Designing a minibinder against an alphaproteobacterial HTH Crp-type domain-containing protein

This site posed a problem of mixed chemistry. An exposed strand offered backbone groups in need of hydrogen-bond partners, while the neighbouring helices presented hydrophobic side chains interspersed with charges. A binder had to satisfy both without burying polar groups unpaired.

The target was a protein from Alphaproteobacteria containing an HTH Crp-type domain: MSPGEVLRVRWSTFTGLAAEDPEIARYVDDAVAKQTARQAIHMAAVGRFDCRQRVATFLLELALRIGIKAPCGGVEFEMPLRRTDMADYLGLNADTLSRTMSRLRATGLLSHPERHRALVRDFEALTALTPAAQSLMALYGNASSGNASPGRA

The starting design was a 75-residue minibinder: MSEAELRRRQLEALRAVRRGEEPPAEAGSLPGMSREPISPAERFERDNQPVVLGPDALVIPYFTAAERAARRARQ

Here is the predicted structure of the unmutated complex.
Amino acid sequence: MSPGEVLRVRWSTFTGLAAEDPEIARYVDDAVAKQTARQAIHMAAVGRFDCRQRVATFLLELALRIGIKAPCGGVEFEMPLRRTDMADYLGLNADTLSRTMSRLRATGLLSHPERHRALVRDFEALTALTPAAQSLMALYGNASSGNASPGRA
Amino acid sequence: MSEAELRRRQLEALRAVRRGEEPPAEAGSLPGMSREPISPAERFERDNQPVVLGPDALVIPYFTAAERAARRARQ
């Protein structure tokens, strides 16, 4: 896996910087709104969606956030959780998650080019499987002019 | 370094990560800031959240230049 990094900024330092730059101040407001929306979507999924809908919601969020276009079409992304951790995150037992994933693979929607990667071959079909599709697209919205998608130059 | 210059460098680091870019190397040495490797558990948080609001710090994940280059090579 490629290494990842974070920039950690103490709140006292951030507060002083935000006083000087309105776009930095807005950045935190936007981050709070985004984190709140993500948490609301997750709580709705765990509380109201069936197992296929929960899995579709998880896959769609990853595709929108970290997906890249695959050479043969579709959207490919790294699977960040082991299956047991994914089951716990989605509030499913491991057998239910495994069956749900197998059904998605059997329809041709999902495949695994490698153990820790997923390929969603039909993005539109994936969006049709989750009631959260519009909320997730609004949250992670791309197709805005001038955006810098990781899967492009 | 003067207080104004320090603040300018801190702002440049924040602006970089806001744009989704790797911050300057010296950002990890600036007061009130650090650059840290992400743990496997924290990587999941990065991949599912653009920003983490901790109790005493703002935590901003970013793709390193190496990670961006690796992702482009897979096209």

In that design, two binder strands flanked the target's strand from Gly4 to Arg10, the first helix lay against target Leu17 and Ile24, and a short third helix reached toward target Phe58 and Pro80. All structures and outcomes here came from computation, and no affinity was measured. Each step changed only the binder and was compared with the baseline, the best design up to that point.

Step 1. P31A replaced a loop proline that only grazed target Thr13. Probably, this change left the binder holding the target just as tightly. Ala31 grazed the same residue, suggesting that the rigid proline ring contributed little here.

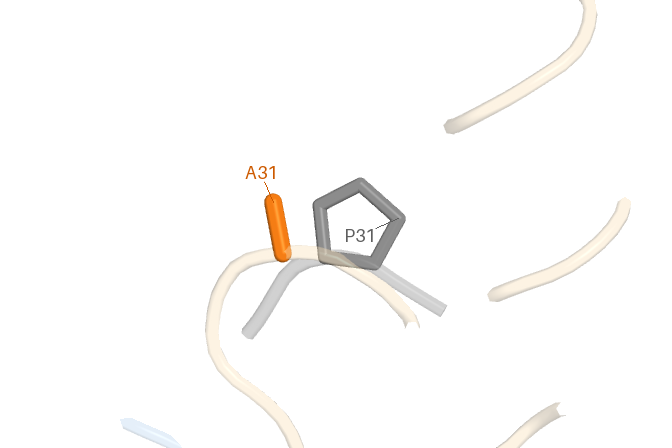
P31A, with no target residue near enough to draw; close-ups show the old side chain in gray, the new in orange and target residues in blue. The close-ups each come from a single predicted structure, whose polar contacts are dashed; a bond that most other predictions lack is treated as absent in the text.

Step 2. R7Q+R18S altered the first helix, where Arg7 lay against target Leu17 and formed a salt bridge with Glu20, and Arg18 paired with target Glu23 and touched Tyr27. The variant was predicted to bind as tightly as the baseline. Both bridges disappeared, though Ser18 still met target Tyr27. Exposed ion pairs compete with water and may have been worth little.

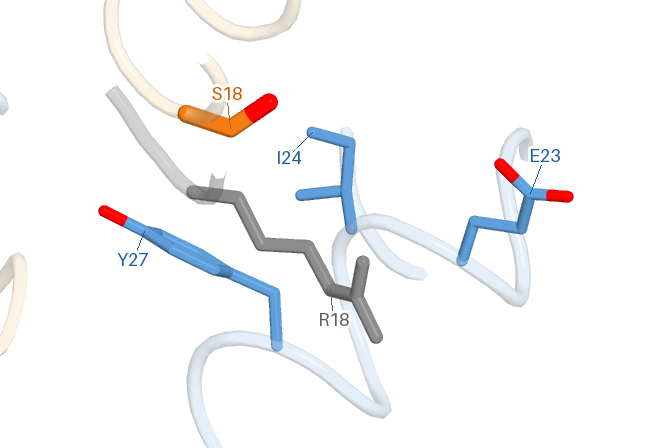
R18S with target Glu23, Ile24 and Tyr27.

Step 3. I38Y+F44I changed a first-strand residue resting on target Gly4 and Val6, and a third-helix residue nestled among target Phe58, Pro80, Leu81 and Tyr89. The modelled outcome was a complex of unchanged stability. Tyr38 kept the backbone hydrogen bond to target Gly4, and Ile44 settled against target Leu62, Pro80 and Leu81. That patch apparently accepted an aliphatic side chain too.

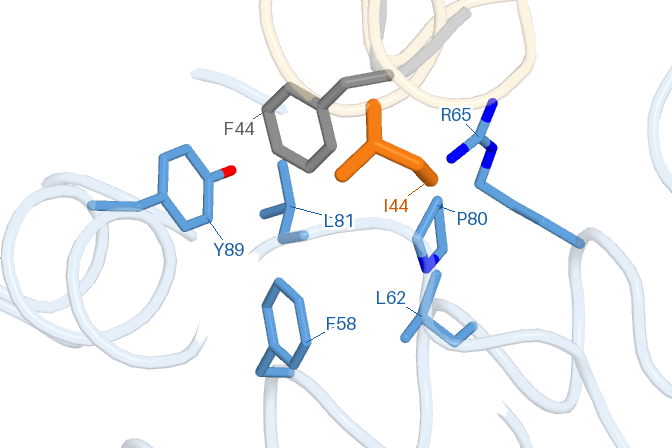
F44I with target Phe58, Leu62, Arg65, Pro80, Leu81 and Tyr89.

Step 4. P37R+P50D replaced a first-strand proline that brushed target Gly4 and Glu5, and a loop proline with no lasting contact. Of the baseline and the variant, neither was predicted to be the better binder. Arg37 formed a salt bridge with target Glu5, and Asp50 another with target Lys34. The cost of stripping water from these charges may have offset their attraction.

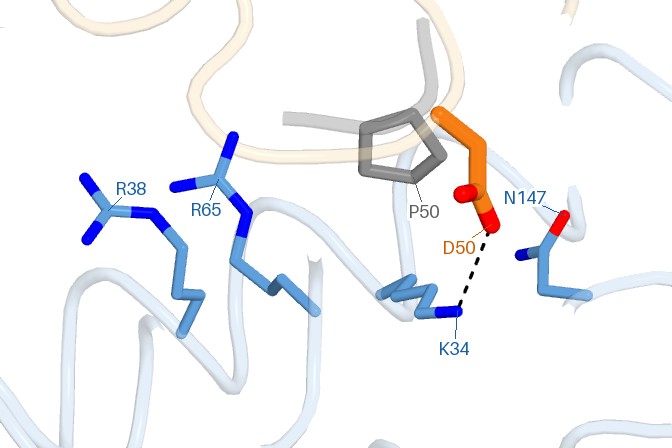
P50D with target residues including Lys34, Arg38 and Arg65.

Step 5. V17E+I38Y altered the first-helix valine touching target Leu7 and the isoleucine over target Gly4 and Val6. The variant showed unchanged predicted binding. The binder shifted, leaving Glu17 only skimming target Tyr27, while Tyr38 kept its backbone bond to target Gly4. New contacts from the third helix may have compensated for lost hydrophobic packing.

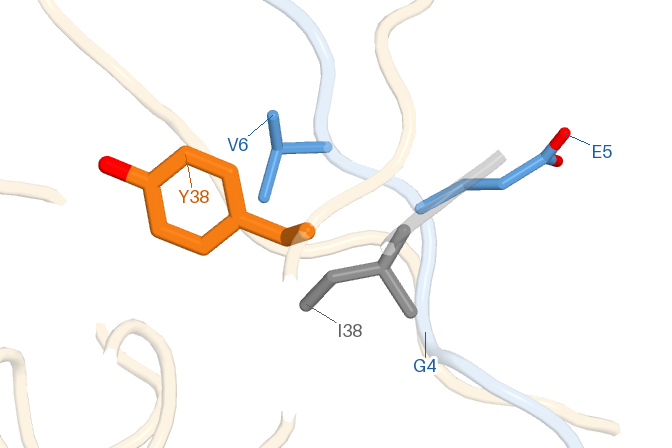
I38Y with target Gly4, Glu5 and Val6.

Step 6. A27S added a hydroxyl to a second-helix residue in faint contact with target Leu7. The binder probably held the target as tightly as before. Ser27 remained just as peripheral, which would explain why its polarity mattered little.

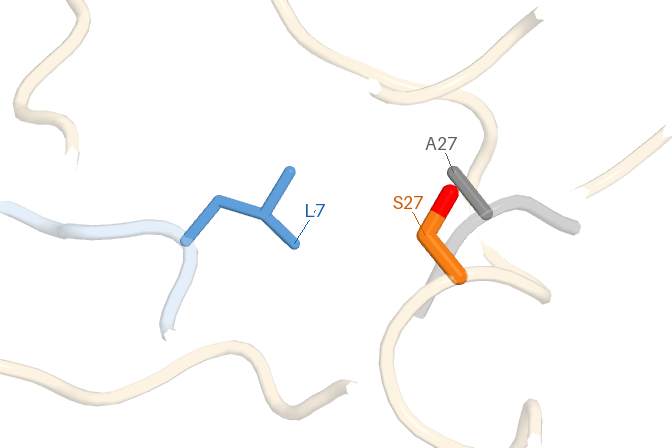
A27S beside target Leu7.

Step 7. R15K+N48Y changed a first-helix arginine paired with target Asp21 and a loop asparagine at the fringe of target Arg65. The computed complex was about as tight as the baseline. Lys15 preserved the salt bridge, and Tyr48 spread across target Arg38, Phe58, Glu61, Leu62 and Arg65. The contacts did not explain why this extra packing brought no predicted gain.

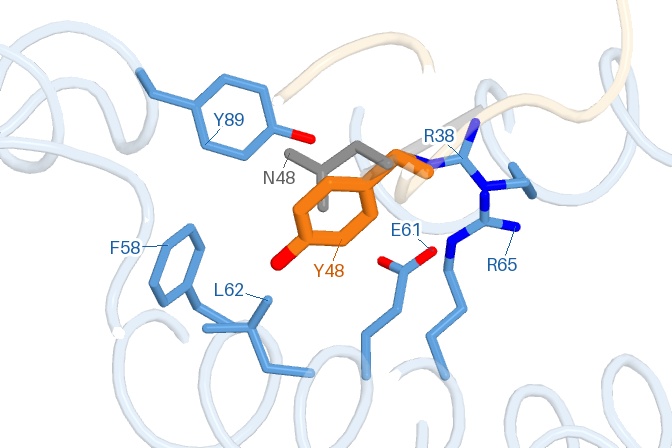
N48Y with target Arg38, Phe58, Glu61, Leu62, Arg65 and Tyr89.

Step 8. L11F+F44N replaced a first-helix leucine lying on target Leu17 and the phenylalanine in the target's Phe58 patch. The predicted outcome left the complex about as stable as before. Phe11 extended to target Glu20 and Ile24. Asn44 retained packing only with target Pro80 but hydrogen-bonded to Arg65, which also paired with binder Asp47. These gains may have balanced the missing ring.

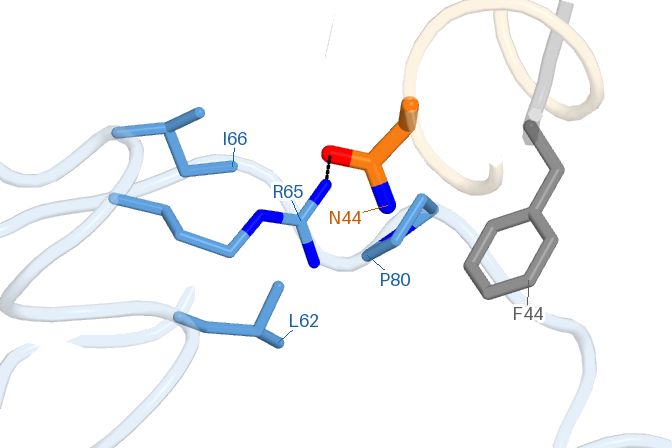
F44N, with the old binder laid onto the new pose, near target Leu62, Arg65, Ile66 and Pro80.

Step 9. R46H+R72T changed a third-helix arginine with a backbone hydrogen bond to target Arg65, and a fourth-helix arginine with no persistent contact. Between variant and baseline, the prediction favored neither. His46 and Thr72 made no stable contacts, while binder Asp47 paired with target Arg65, perhaps substituting for the lost bond.

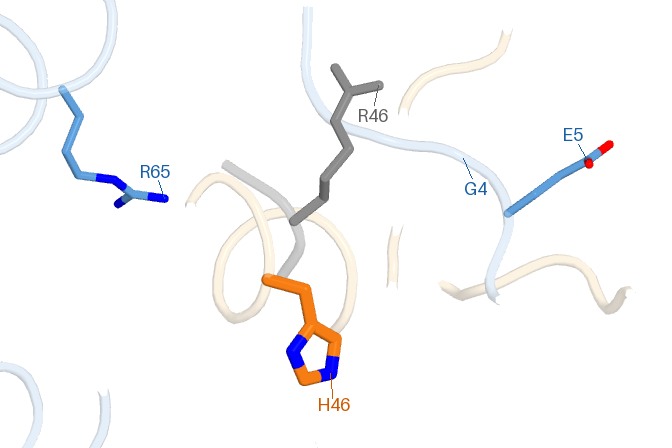
R46H with target Gly4, Glu5 and Arg65.

Step 10. P37R+D56G replaced the proline skimming target Gly4 and Glu5, and a loop aspartate whose backbone bonded to target Trp11. The variant showed better predicted binding and became the baseline. Arg37 made no salt bridge this time, Gly56 kept the backbone bond, and binder Pro40 gained contact with target Met1 and Pro3. Glycine can adopt backbone angles that strain other residues and may have relaxed the turn before the third strand. However, D56G was never tested alone, so the credit stayed with the pair.

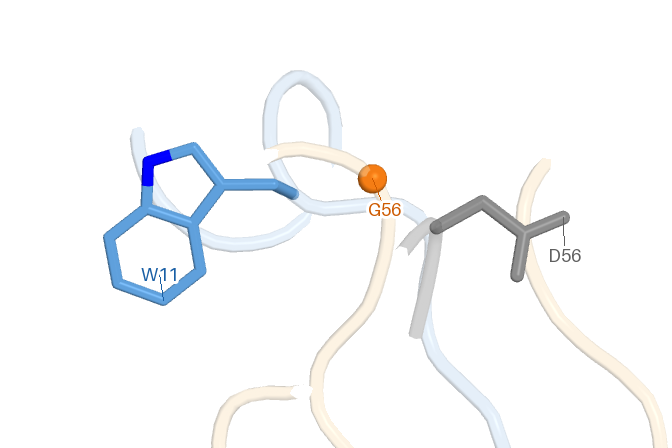
D56G beside target Trp11.

Step 11. G32W+Q49T changed two loop residues, a glycine backbone-bonded to target Arg10 and a glutamine lightly touching target Ala31 and Gln35. The pair probably left binding as tight as in the new baseline. Trp32 preserved the bond and lay against target Arg10 and Thr13, while Thr49 stayed marginal. There was evidently room for a large ring, but no net predicted reward.

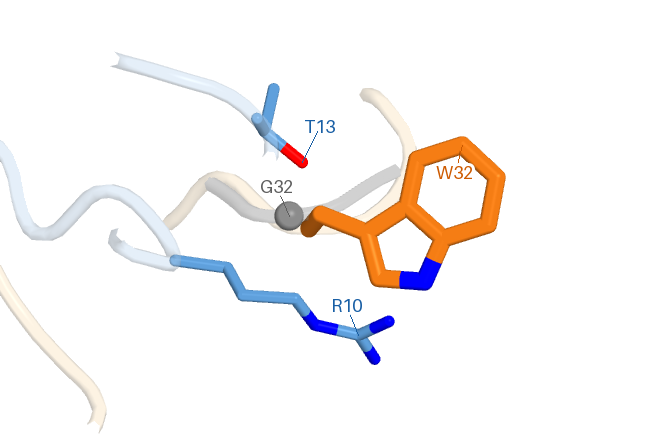
G32W with target Arg10 and Thr13.

Step 12. R46Y replaced the third-helix arginine, which in this baseline made a backbone hydrogen bond to target Gln35. The variant was predicted to bind more tightly than the baseline and took its place. Tyr46 packed against target Val6, as did binder Pro61, and binder Arg43 gained contact with target Pro3. This single change isolated the effect. The ring plausibly shielded a hydrophobic spot on the target's strand, which His46 had not done in step 9, on an earlier baseline.

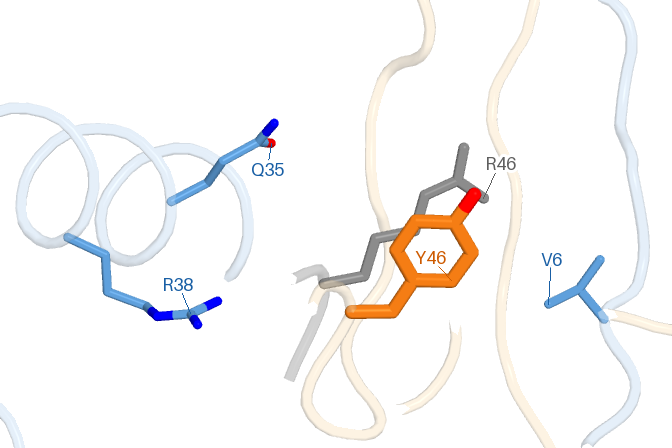
R46Y with target Val6, Gln35 and Arg38.

Step 13. M33F+N48L changed a first-strand methionine lying on target Leu7 and Val9, and the loop asparagine, now just brushing target Tyr27. The predicted outcome was a destabilized complex, and the pair was dropped. Phe33 also reached target Thr13 and Leu17, and Leu48 met target Arg38, but the third helix lost contacts with target Ser2, Pro3 and Arg65. A rigid ring may have fitted less well than flexible methionine, although either change could have been responsible.

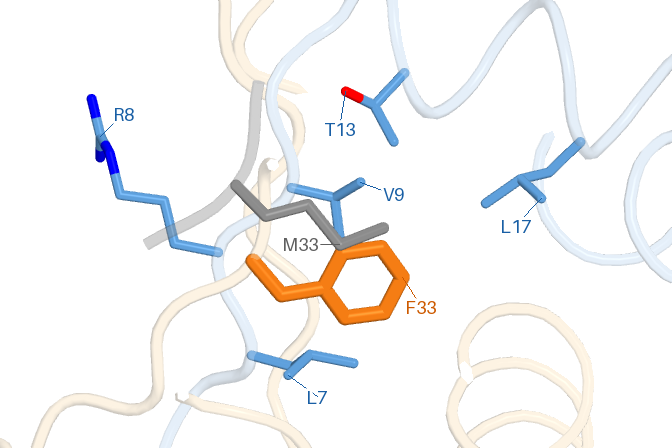
M33F with target Leu7, Arg8, Val9, Thr13 and Leu17.

Step 14. D47S removed a loop carboxylate that formed a salt bridge with target Arg65. Of the two designs, neither was expected to bind better. Ser47 hydrogen-bonded to the same arginine, and binder Glu45 paired with target Arg38, while binder Pro40 left the target's N-terminus. The losses and gains appeared to cancel.

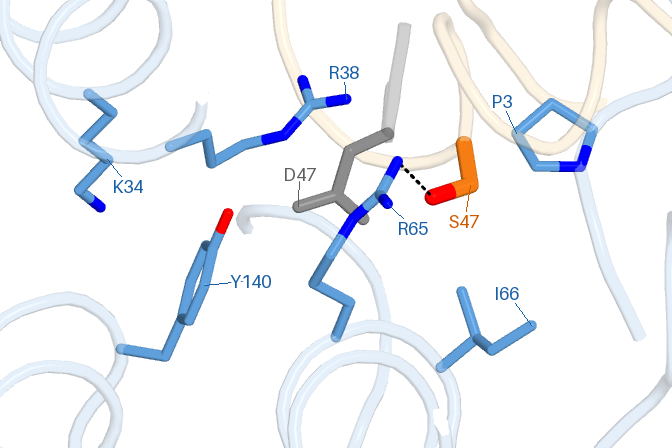
D47S with target residues including Lys34, Arg38, Arg65 and Ile66.

Step 15. E45L+A57T changed a third-helix glutamate with a backbone hydrogen bond to target Arg38, and a third-strand alanine in light contact with target Arg8, Val9 and Trp11. The variant showed better computed binding and was carried forward. Leu45 kept the bond and added packing against target Tyr89, while Thr57 rested on target Arg8. Leucine suits an aromatic neighbour and threonine favors strands, so either or both could have helped.

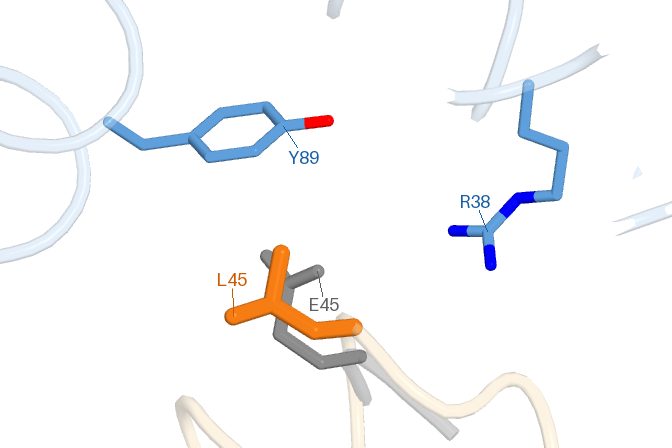
E45L with target Arg38 and Tyr89.

Step 16. P40A+Q49W replaced the third-helix proline covering target Met1, Ser2 and Pro3, and the loop glutamine grazing target Ala31. Probably, the pair left the binder holding the target less tightly, so it was set aside. Ala40 touched only target Met1, while Trp49 lay along target Tyr27, Ala31 and Lys34. Losing proline's rigidity or accommodating tryptophan's bulk may have been costly. Lost packing alone seemed insufficient, since Pro40 had left those same residues in step 14 without a predicted penalty.

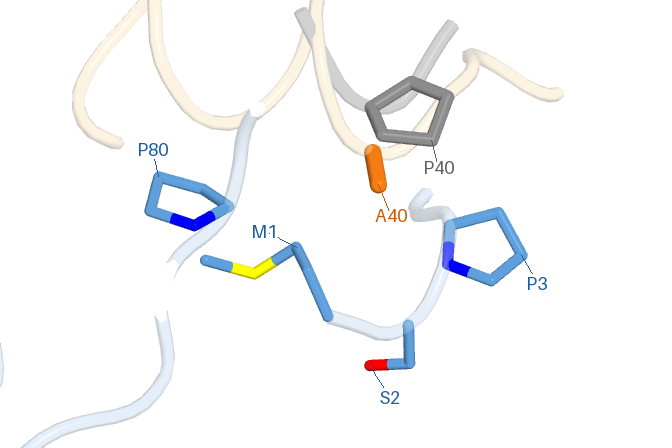
P40A with target Met1, Ser2, Pro3 and Pro80.

Step 17. V17N+G32R changed the first-helix valine on target Leu7 and the loop glycine bonded to target Arg10. The modelled complex was far less tight than the baseline, which was retained. Asn17 still touched target Leu7, but Arg32 left target Arg10 to pair with Glu5. Binder Pro31 now bonded to the backbone of target Arg8, and the first helix lost contacts, suggesting that the strand pairing had slipped. Since tryptophan had fitted at position 32, charge repulsion near target Arg10 and Arg8 was a likelier cause than size, though Asn17 could also have contributed.

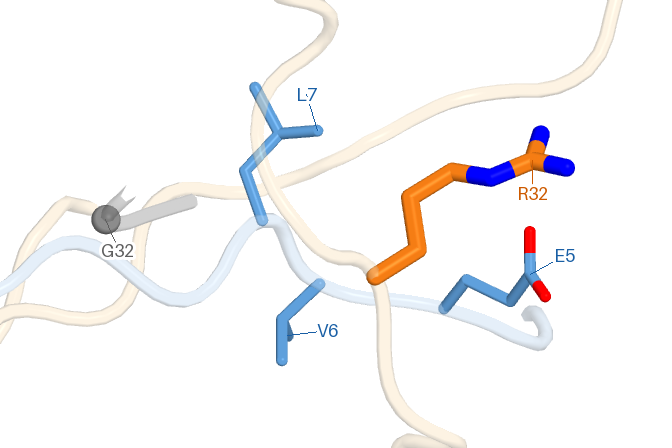
G32R, with the old binder laid onto the new pose, near target Glu5, Val6 and Leu7.

Step 18. R74K exchanged a fourth-helix arginine that had no consistent target contact. The predicted outcome was an unchanged complex, so the baseline stood. Lys74 also made no lasting contact, and a conservative swap off the interface presumably mattered little.

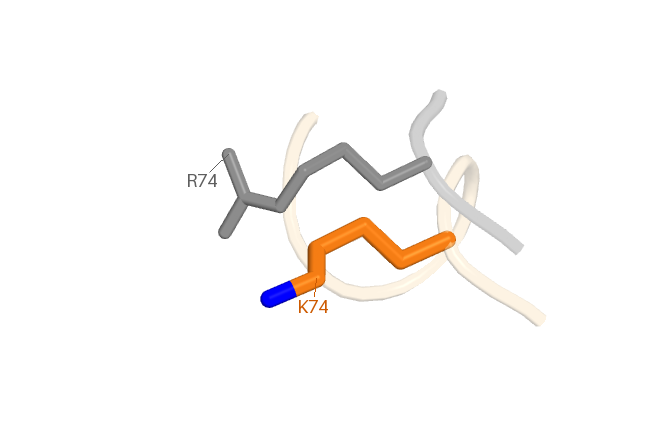
R74K, with no target residue near enough to draw.

The best design came from step 15 and carried P37R+E45L+R46Y+D56G+A57T. It was predicted to bind far better than the start, with a confidently modelled interface.

Its sequence was: MSEAELRRRQLEALRAVRRGEEPPAEAGSLPGMSRERISPAERFLYDNQPVVLGPGTLVIPYFTAAERAARRARQ

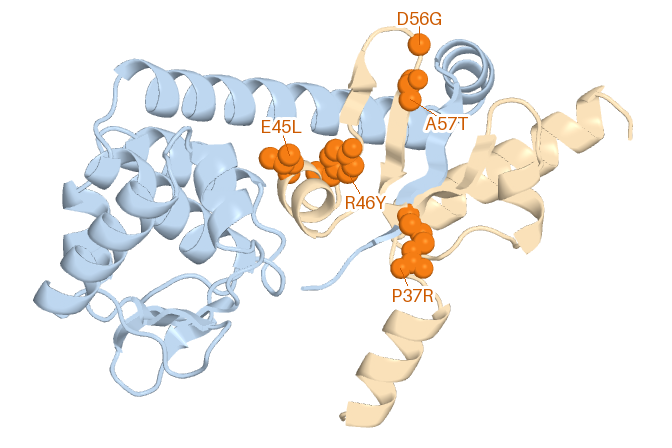
The final complex, with the target in pale blue, the binder in pale orange and side chains differing from the start as orange spheres.

The predictions favored a binder that clasped the target's strand from both sides. Binder Gly32, Ser34, Glu36 and Ile38 bonded to the backbone of target Arg10, Arg8, Val6 and Gly4, while binder Gly56, Leu58, Ile60 and Tyr62 bonded to that of target Trp11, Val9, Leu7 and Glu5. Hydrophobic side chains accompanied this pairing, with binder Met33 on target Leu7 and Val9, Leu58 on target Trp11, Phe14 and Val28, and Leu11 and Leu14 on target Leu17. Several of these positions were never varied, so their importance rested on the models alone.

The clearest side-chain preference was tyrosine at binder position 46, over target Val6. Leu45 against target Tyr89 with Thr57 against target Arg8 was favored as a pair, as was Arg37 with Gly56 in the turn. Position 44 tolerated several chemistries, and adding or removing exposed salt bridges made little predicted difference. The predictions argued against M33F+N48L, P40A+Q49W and especially V17N+G32R. They favored preserving the strand register, keeping Met33 and Pro40, and avoiding positive charge beside target Arg10, with added packing useful only where it left the rest of the binder well seated.